# Editing a minibinder against Hfq

Target sequence: MSKVNIQDVFLNAVRKDKIPITIYTMNGVKIMGNVISFDTFTVMLNTNVGQQLIFKHAVSTIIPSKNVSLMIEDDPKVKPASDNGQESK

Starting binder sequence: SREMSEEELEEILEKDPKTLDELMELLREKFGDDMDDVEIPPFSIKLNIGGREQTLFFSSPMTIKQLEKIFERIKKDAEEEQ

Predicted structure:
Amino acid sequence: MSKVNIQDVFLNAVRKDKIPITIYTMNGVKIMGNVISFDTFTVMLNTNVGQQLIFKHAVSTIIPSKNVSLMIEDDPKVKPASDNGQESK
Amino acid sequence: SREMSEEELEEILEKDPKTLDELMELLREKFGDDMDDVEIPPFSIKLNIGGREQTLFFSSPMTIKQLEKIFERIKKDAEEEQ
């Protein structure tokens, strides 16, 4: 049974569209930046004081600086990473 | 402690709260004295914060009391931006 991981959908959207985000940690620390990458357990942010690795379980709240379109698609319109790489060529 | 069911969360979200205070009021009405014992699963919601509509993604399970503390910090930060 597949479950859509809404956190990953959200993180991928803000990464792709280069939308700055604000993260609040479980203990109330505010961190602002852009998502560089993420995996199952972590998010790497680029912030004005440098790159920061944050464990997903330490994140309470994520707030994008702009409205984010959350496209949870059941069809294969979402392209592989190679399509995302075409822009950098 | 216990986890809030998806049905309980849906009931709260159906009331379409527009601010952090409205959301907290609904949670207090429904859960009352159990706020330290009930955990909210991850969810997203669109709220008006500091005069702007913003999407908040609550990405970890939290008790309602923990959520209240984060809300106070978010509200304080929004006031300082004004």
């Amino acid at each position: 049974m597949s479950k859509v991981n809404i956190q990953d959908v959200f993180l991928n959207a803000v990464r792709k569209d280069k939308i700055p985000i604000t993260i609040y940690t479980m203990n109330g620390v505010k961190i602002m930046g852009n998502v560089i990458s993420f995996d199952t357990f972590t998010v790497m942010l680029n912030t004005n004081v440098g790159q920061q690795l944050i464990f997903k379980h330490a994140v309470s709240t994520i707030i994008p600086s702009k409205n984010v379109s959350l496209m949870i698609e059941d069809d294969p319109k979402v392209k592989p990473a190679s399509d995302n790489g075409q822009e950098s060529k | 402690s216990r986890e809030m069911s998806e049905e309980e969360l849906e009931e709260i979200l159906e009331k379409d709260p527009k601010t952090l205070d409205e959301l907290m009021e609904l949670l207090r009405e429904k859960f009352g004295d159990d706020m330290d014992d009930v955990e909210i699963p991850p969810f997203s919601i669109k709220l008006n914060i500091g005069g702007r509509e913003q999407t908040l993604f609550f990405s970890s399970p939290m008790t309602i009391k923990q959520l209240e503390k984060i809300f106070e910090r978010i509200k304080k930060d929004a006031e300082e931006e004004q």

The target is the bacterial RNA-binding protein Hfq, and the binder has 82 residues. The site spans a target helix bearing Ile6, Gln7 and Phe10, a stretch from Lys56 to Pro64, and a neighbouring surface from Tyr24 to Lys30. All structures and binding effects here are computed, not measured.

Edits always refer to the binder. Each variant is made from, and compared with, the reference: the best design so far.

## I70S

Problem: Binder Ile70, in helix 3, packs against target Ser60. How does a small polar serine compare?

Solution: The variant ranks lower and is dropped. Serine hydrogen-bonds to target Ser60 and Thr61, but these bonds probably cannot repay the loss of nonpolar bulk.

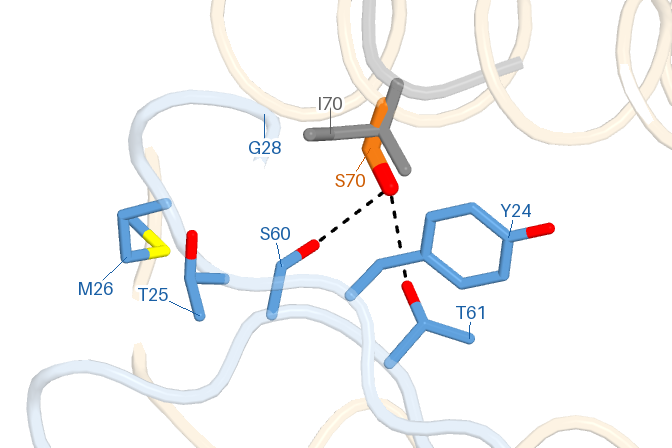
I70S, with the old side chain in gray, the new in orange and target residues, including Ser60 and Thr61, in blue. These views use one predicted model apiece and draw its polar contacts as dashes; the discussion ignores those that don't recur across predictions.

## F57L

Problem: Binder Phe57, in strand 2, touches target Ile6, Gln7 and Ile62 and pairs with the Ile62 backbone. What happens with leucine?

Solution: Predicted binding is improved, and F57L enters the reference. Leucine keeps the backbone pairing and contacts target Ile6, Phe10 and Ile62. It may settle more easily into this hydrophobic patch in the present design.

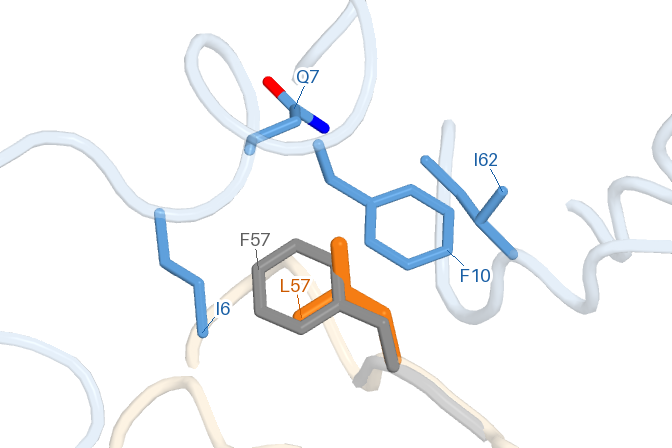
F57L near target Ile6, Gln7, Phe10 and Ile62, with the old binder laid onto the new pose.

## S44E/D77M

Problem: Binder Ser44, in strand 1, only grazes target Ile6, while Asp77, in helix 3, packs against and hydrogen-bonds to target Tyr24. What follows from glutamate and methionine here?

Solution: The variant ranks far lower and is discarded. Its placement on the target is too uncertain to read contacts. Either a charge beside Ile6 or the loss of aspartate's hydrogen bond could contribute.

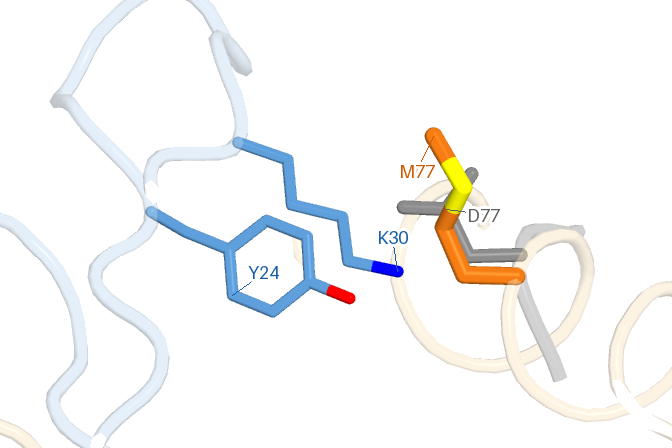
D77M with target Tyr24 and Lys30.

## E10A/E14A

Problem: Binder Glu10 and Glu14, in helix 1, make no lasting contact with the target. What does changing both to alanine do?

Solution: There is a predicted loss, so the glutamates stay. Neither alanine engages the target, and the contacts do not explain the result.

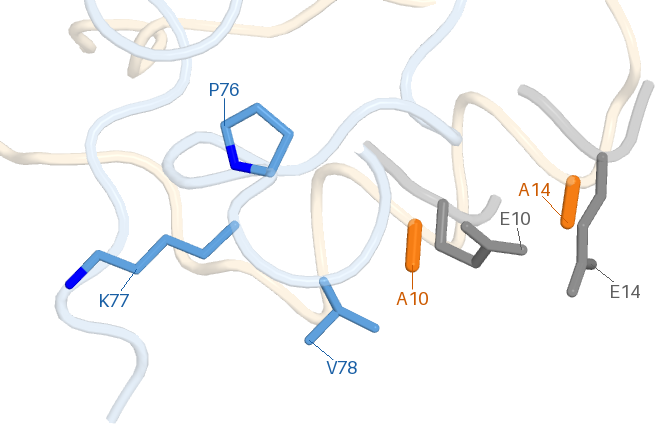
E10A/E14A with target Pro76, Lys77 and Val78.

## E10L/I74V

Problem: Binder Glu10 lies off the interface, and Ile74, in helix 3, rests on target Tyr24. How do leucine and valine fare?

Solution: Predicted binding is reduced, and the reference stands. Leu10 has no steady contact, while Val74 touches target Tyr24 and Ile63. Valine may fill the space less well, but the edits cannot be separated.

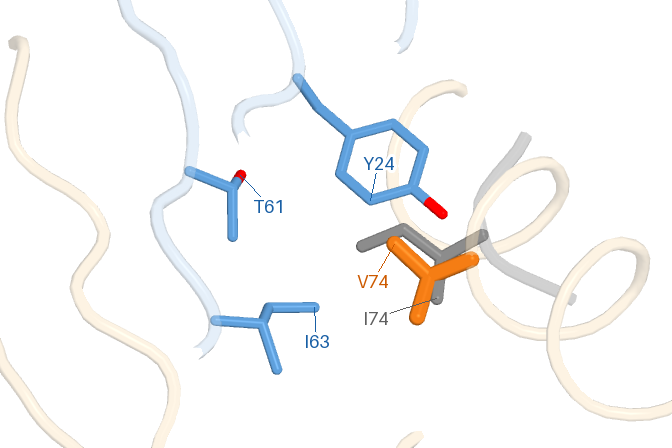
I74V with target Tyr24, Thr61 and Ile63.

## S44L/Q66K

Problem: Binder Ser44 lightly brushes target Ile6, as Gln66, in helix 3, does target Met26. What is the effect of leucine and lysine?

Solution: The modelled interface improves, and both edits are carried forward. Leu44 packs against target Ile6 and Phe10, while Lys66 remains marginal. Binder Ser59 and Ser60 also gain hydrogen bonds to the target backbone. Covering more hydrophobic surface is a plausible cause, though neither edit is tested alone.

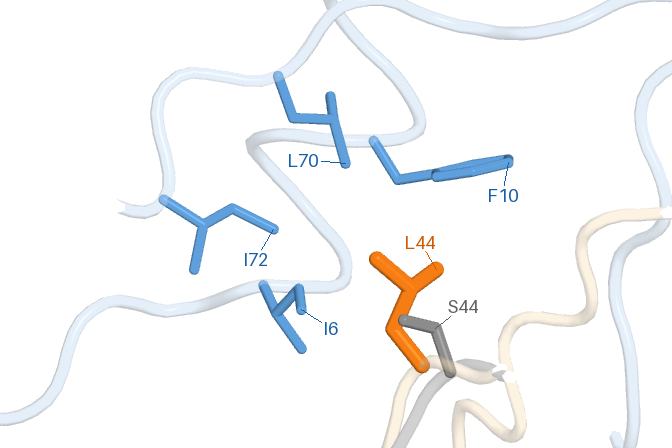
S44L with target Ile6, Phe10, Leu70 and Ile72.

## S59N

Problem: Binder loop residue Ser59 hydrogen-bonds to target Gln7 and the backbones of target Val59 and Ser60. How does asparagine compare?

Solution: It ranks lower, so serine stays. Asparagine gains a bond to the target Lys56 backbone but loses serine's side-chain bonds to Gln7 and Val59. The short hydroxyl probably matches these partners better.

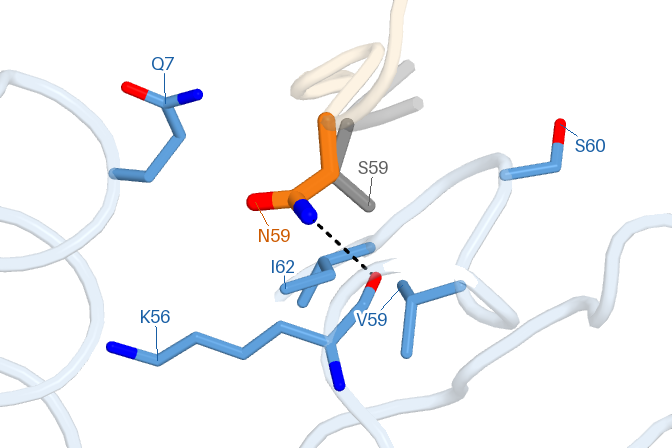
S59N with target Gln7, Lys56, Val59 and Ser60.

## E6N/L57F

Problem: Binder Glu6, in helix 1, has no steady contact, and Leu57 now touches target Ile6, Gln7, Phe10 and Ile62. What if the first becomes asparagine and the second returns to phenylalanine?

Solution: Predicted binding is essentially unchanged, and the reference is kept. Asn6 stays off the interface. Phe57 reaches the same residues as leucine, although the pose shifts and the binder loop loses hydrogen bonds. Leucine's earlier advantage may therefore depend on context.

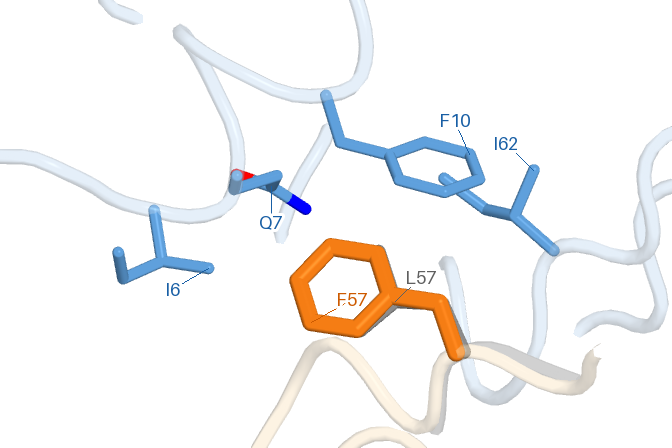
L57F with target Ile6, Gln7, Phe10 and Ile62.

## L57W/D77G

Problem: Binder Leu57 occupies the patch around target Phe10, and Asp77 bonds to target Tyr24. What do tryptophan and glycine bring?

Solution: A large predicted loss rules out the pair. Trp57 retains target Ile6 and Ile62, but neither it nor binder Leu44 packs against Phe10. Gly77 loses the Tyr24 bond. Tryptophan may be too bulky, and glycine may also loosen the helix.

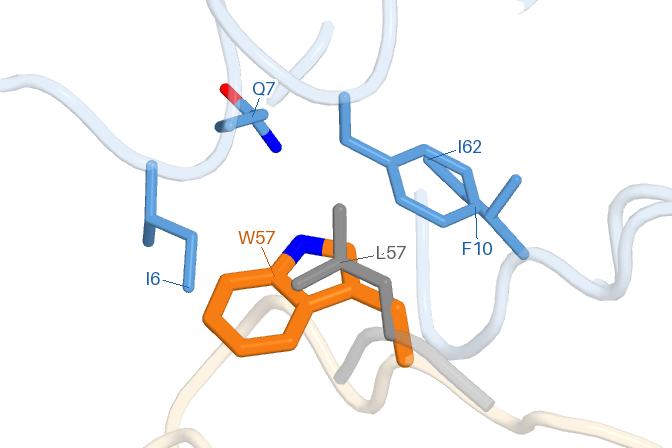
L57W with target Ile6, Gln7, Phe10 and Ile62.

## I70M

Problem: Binder Ile70 now lies against target Met26 and Ser60. How does methionine perform?

Solution: The ranking is about level, and isoleucine is retained. Methionine keeps target Ser60 and trades Met26 for Tyr24, suggesting that a flexible nonpolar chain can find comparable packing.

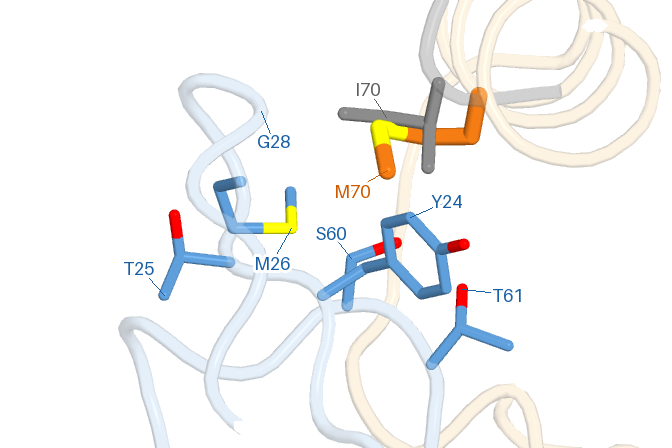
I70M with target Tyr24, Met26 and Ser60.

## L56I/F58D

Problem: In binder strand 2, Leu56 packs against target Thr61 and Ile63, and Phe58 skims target Ser60 and Thr61. What happens with isoleucine and aspartate?

Solution: The modelled interface deteriorates, and neither edit is kept. Ile56 makes only slight contact, while Asp58 hydrogen-bonds to target Thr61. That bond probably does not offset the poorer hydrophobic cover.

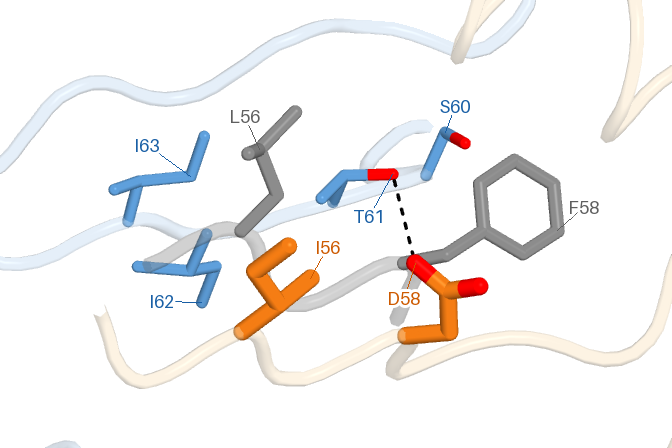
L56I/F58D with target Ser60, Thr61, Ile62 and Ile63.

## P42Y/L57M

Problem: Binder Pro42 sits in a loop without steady target contact, and Leu57 touches target Ile6, Gln7, Phe10 and Ile62. How do tyrosine and methionine compare?

Solution: This variant ranks lower and is set aside. Tyr42 finds no lasting partner, and Met57 keeps the backbone pairing with target Ile62 but no longer packs against it. Either that gap or a less rigid loop could be responsible.

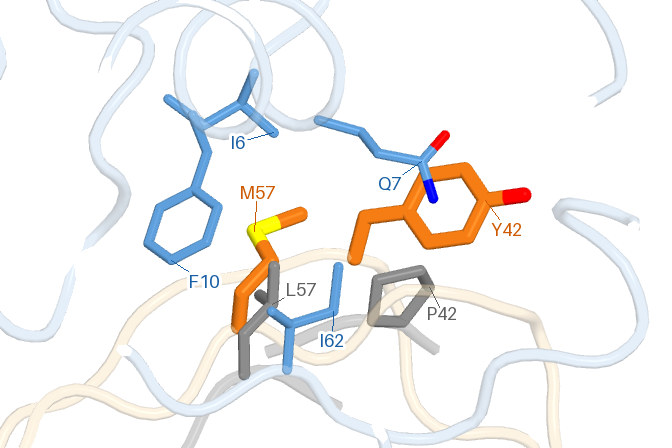
P42Y/L57M with target Ile6, Gln7, Phe10 and Ile62.

## L44E/Q54H

Problem: Binder Leu44 covers target Ile6 and Phe10, and Gln54, in strand 2, touches target Ile63. What do glutamate and histidine change?

Solution: Predicted binding is reduced, so the reference holds. His54 still meets target Ile63, but Glu44 only grazes target Ile6 and Leu70. A carboxylate is probably a poor partner for this nonpolar surface, though histidine may share the cost.

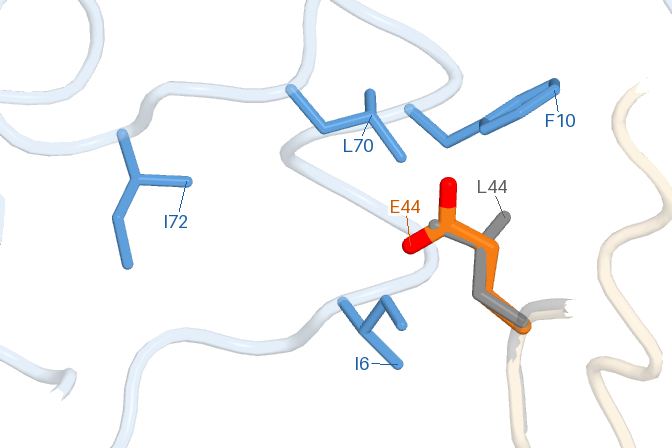
L44E with target Ile6, Phe10, Leu70 and Ile72.

## E6Y/I74T

Problem: Binder Glu6 is off the interface, whereas Ile74 contacts target Tyr24, Thr61 and Ile63. What results from tyrosine and threonine?

Solution: The modelled interface deteriorates sharply, and the pair is rejected. Tyr6 makes no steady contact, and Thr74 retains only target Ile63. Binder Met62 and Ile70 also lose target Met26. The smaller, more polar threonine may unsettle the packing of helix 3, although it is not tested alone.

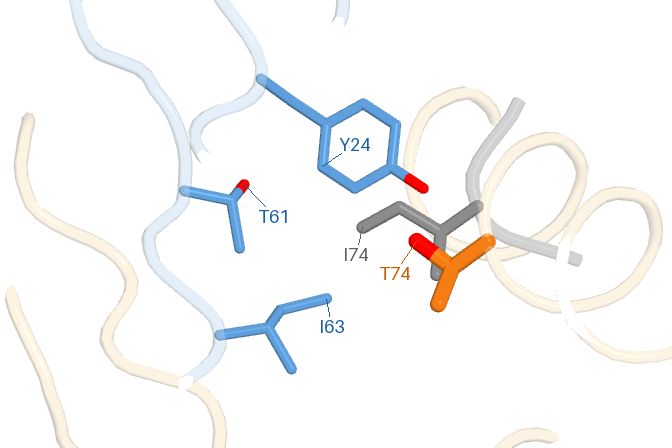
I74T with target Tyr24, Thr61 and Ile63.

## E6M/S60V

Problem: Binder Glu6 has no regular target partner, and binder loop residue Ser60 hydrogen-bonds to the backbones of target Lys56 and Val59. How do methionine and valine fare?

Solution: The variant ranks higher and becomes the reference. Val60 gives up those bonds and packs against target Met26, His57 and Val59, while Met6 stays off the interface. Nonpolar packing may be worth more here than the hydroxyl's bonds, but a contribution from Met6 cannot be excluded.

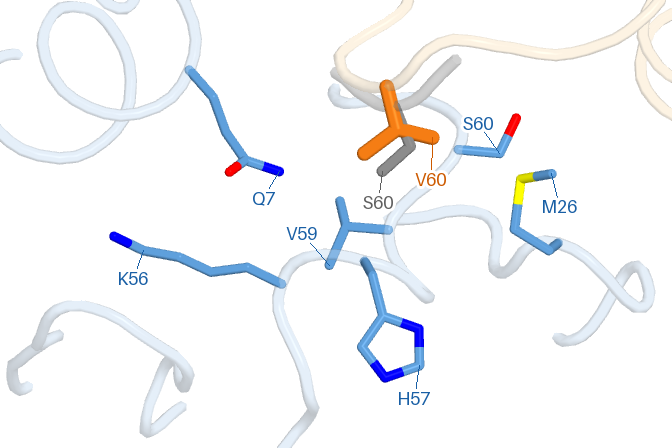
S60V with target Met26, Lys56, His57 and Val59.

## I70L/R73Q

Problem: Binder Ile70 touches target Met26 and Ser60. Nearby, binder Arg73 lies on target Tyr24 and bonds to the target Gly28 backbone. What do leucine and glutamine do?

Solution: Predicted binding is greatly reduced, and both edits are dropped. Leu70 contacts target Tyr24 instead of its former partners, and Gln73 scarcely reaches Tyr24 or Gly28. Arginine's length may be needed to combine packing with hydrogen bonding, though leucine's shape could also matter.

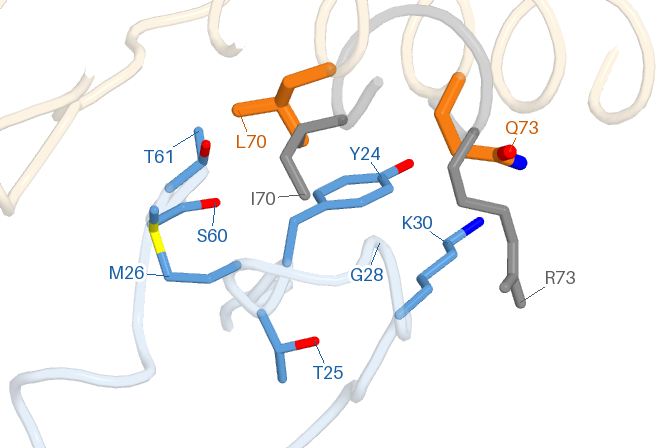
I70L/R73Q with target Tyr24, Met26, Gly28 and Ser60.

## T55R/D77E

Problem: Binder Thr55, in strand 2, rests against target Pro64, and Asp77 hydrogen-bonds to target Tyr24. What happens with arginine and glutamate?

Solution: The variant ranks far lower and is not adopted. Arg55 trades target Pro64 for a bond to the target Val68 backbone. Glu77 forms a salt bridge with target Lys30 and still touches Tyr24, but loses the hydrogen bond. The new, probably exposed polar contacts may be worth less than those they replace.

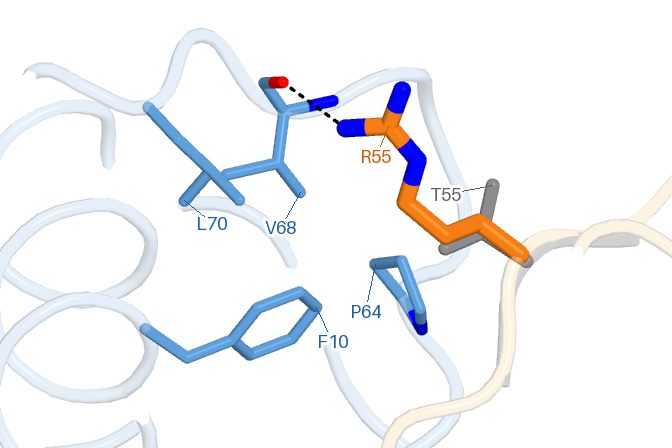
T55R with target Phe10, Pro64, Val68 and Leu70.

## L44R/I70K

Problem: Binder Leu44 packs against target Phe10, and Ile70 against target Met26 and Ser60. How do arginine and lysine compare?

Solution: The predicted loss is large, and the reference remains. Arg44 leaves Phe10 for target Leu70. Lys70 keeps isoleucine's partners and adds bonds to the backbones of target Thr25 and Met26. Partly burying charge at either position may cost more than those bonds return.

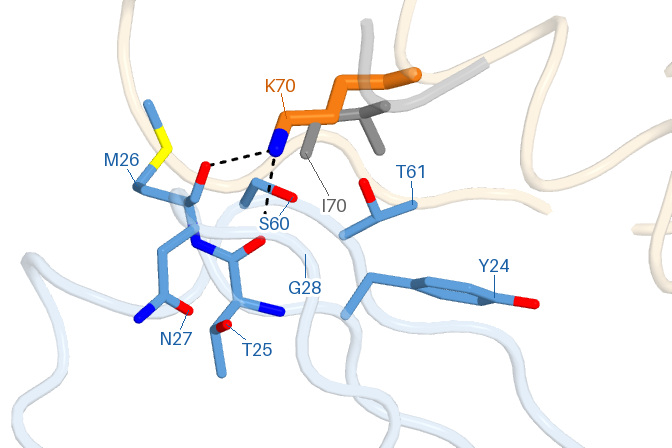
I70K with target Thr25, Met26 and Ser60.

## The resulting design

The best design carries E6M/S44L/F57L/S60V/Q66K and ranks far higher than the start, with a confidently predicted interface.

Final binder sequence: SREMSMEELEEILEKDPKTLDELMELLREKFGDDMDDVEIPPFLIKLNIGGREQTLLFSVPMTIKKLEKIFERIKKDAEEEQ

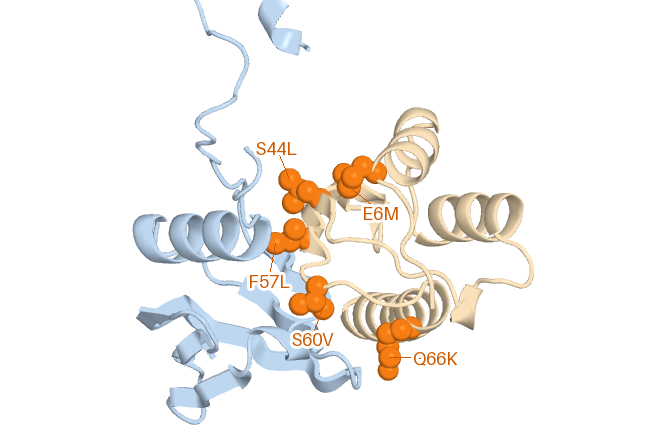
The final complex, with the target in pale blue, the binder in pale orange and side chains that differ from the start as orange spheres.

## What Hfq wants from a binder

The predictions favor a binder strand that pairs with target Ile62 through the backbone of position 57, flanked by hydrophobic side chains. Leucines at binder positions 44 and 57 cover the patch around target Phe10, with phenylalanine a possible alternative at 57. Binder Leu56 and Phe58 cover target Ile63 and Thr61. In the following binder loop, the models prefer a small hydrogen-bonding serine at 59 and a nonpolar valine at 60.

Along binder helix 3, they favor nonpolar bulk: isoleucine or methionine at 70 and isoleucine at 74. Binder Arg73 and Asp77 add hydrogen bonds to target Gly28 and Tyr24, and Glu81 pairs with target Lys30. Every variant replacing Asp77 ranks far lower, although each carries a second edit.

The predictions argue against charge at binder positions 44, 58 and 70, smaller side chains at 74, and tryptophan at 57, with the caution that these all come from paired edits. Above all, they discourage giving up well-fitted nonpolar packing just to add a hydrogen bond.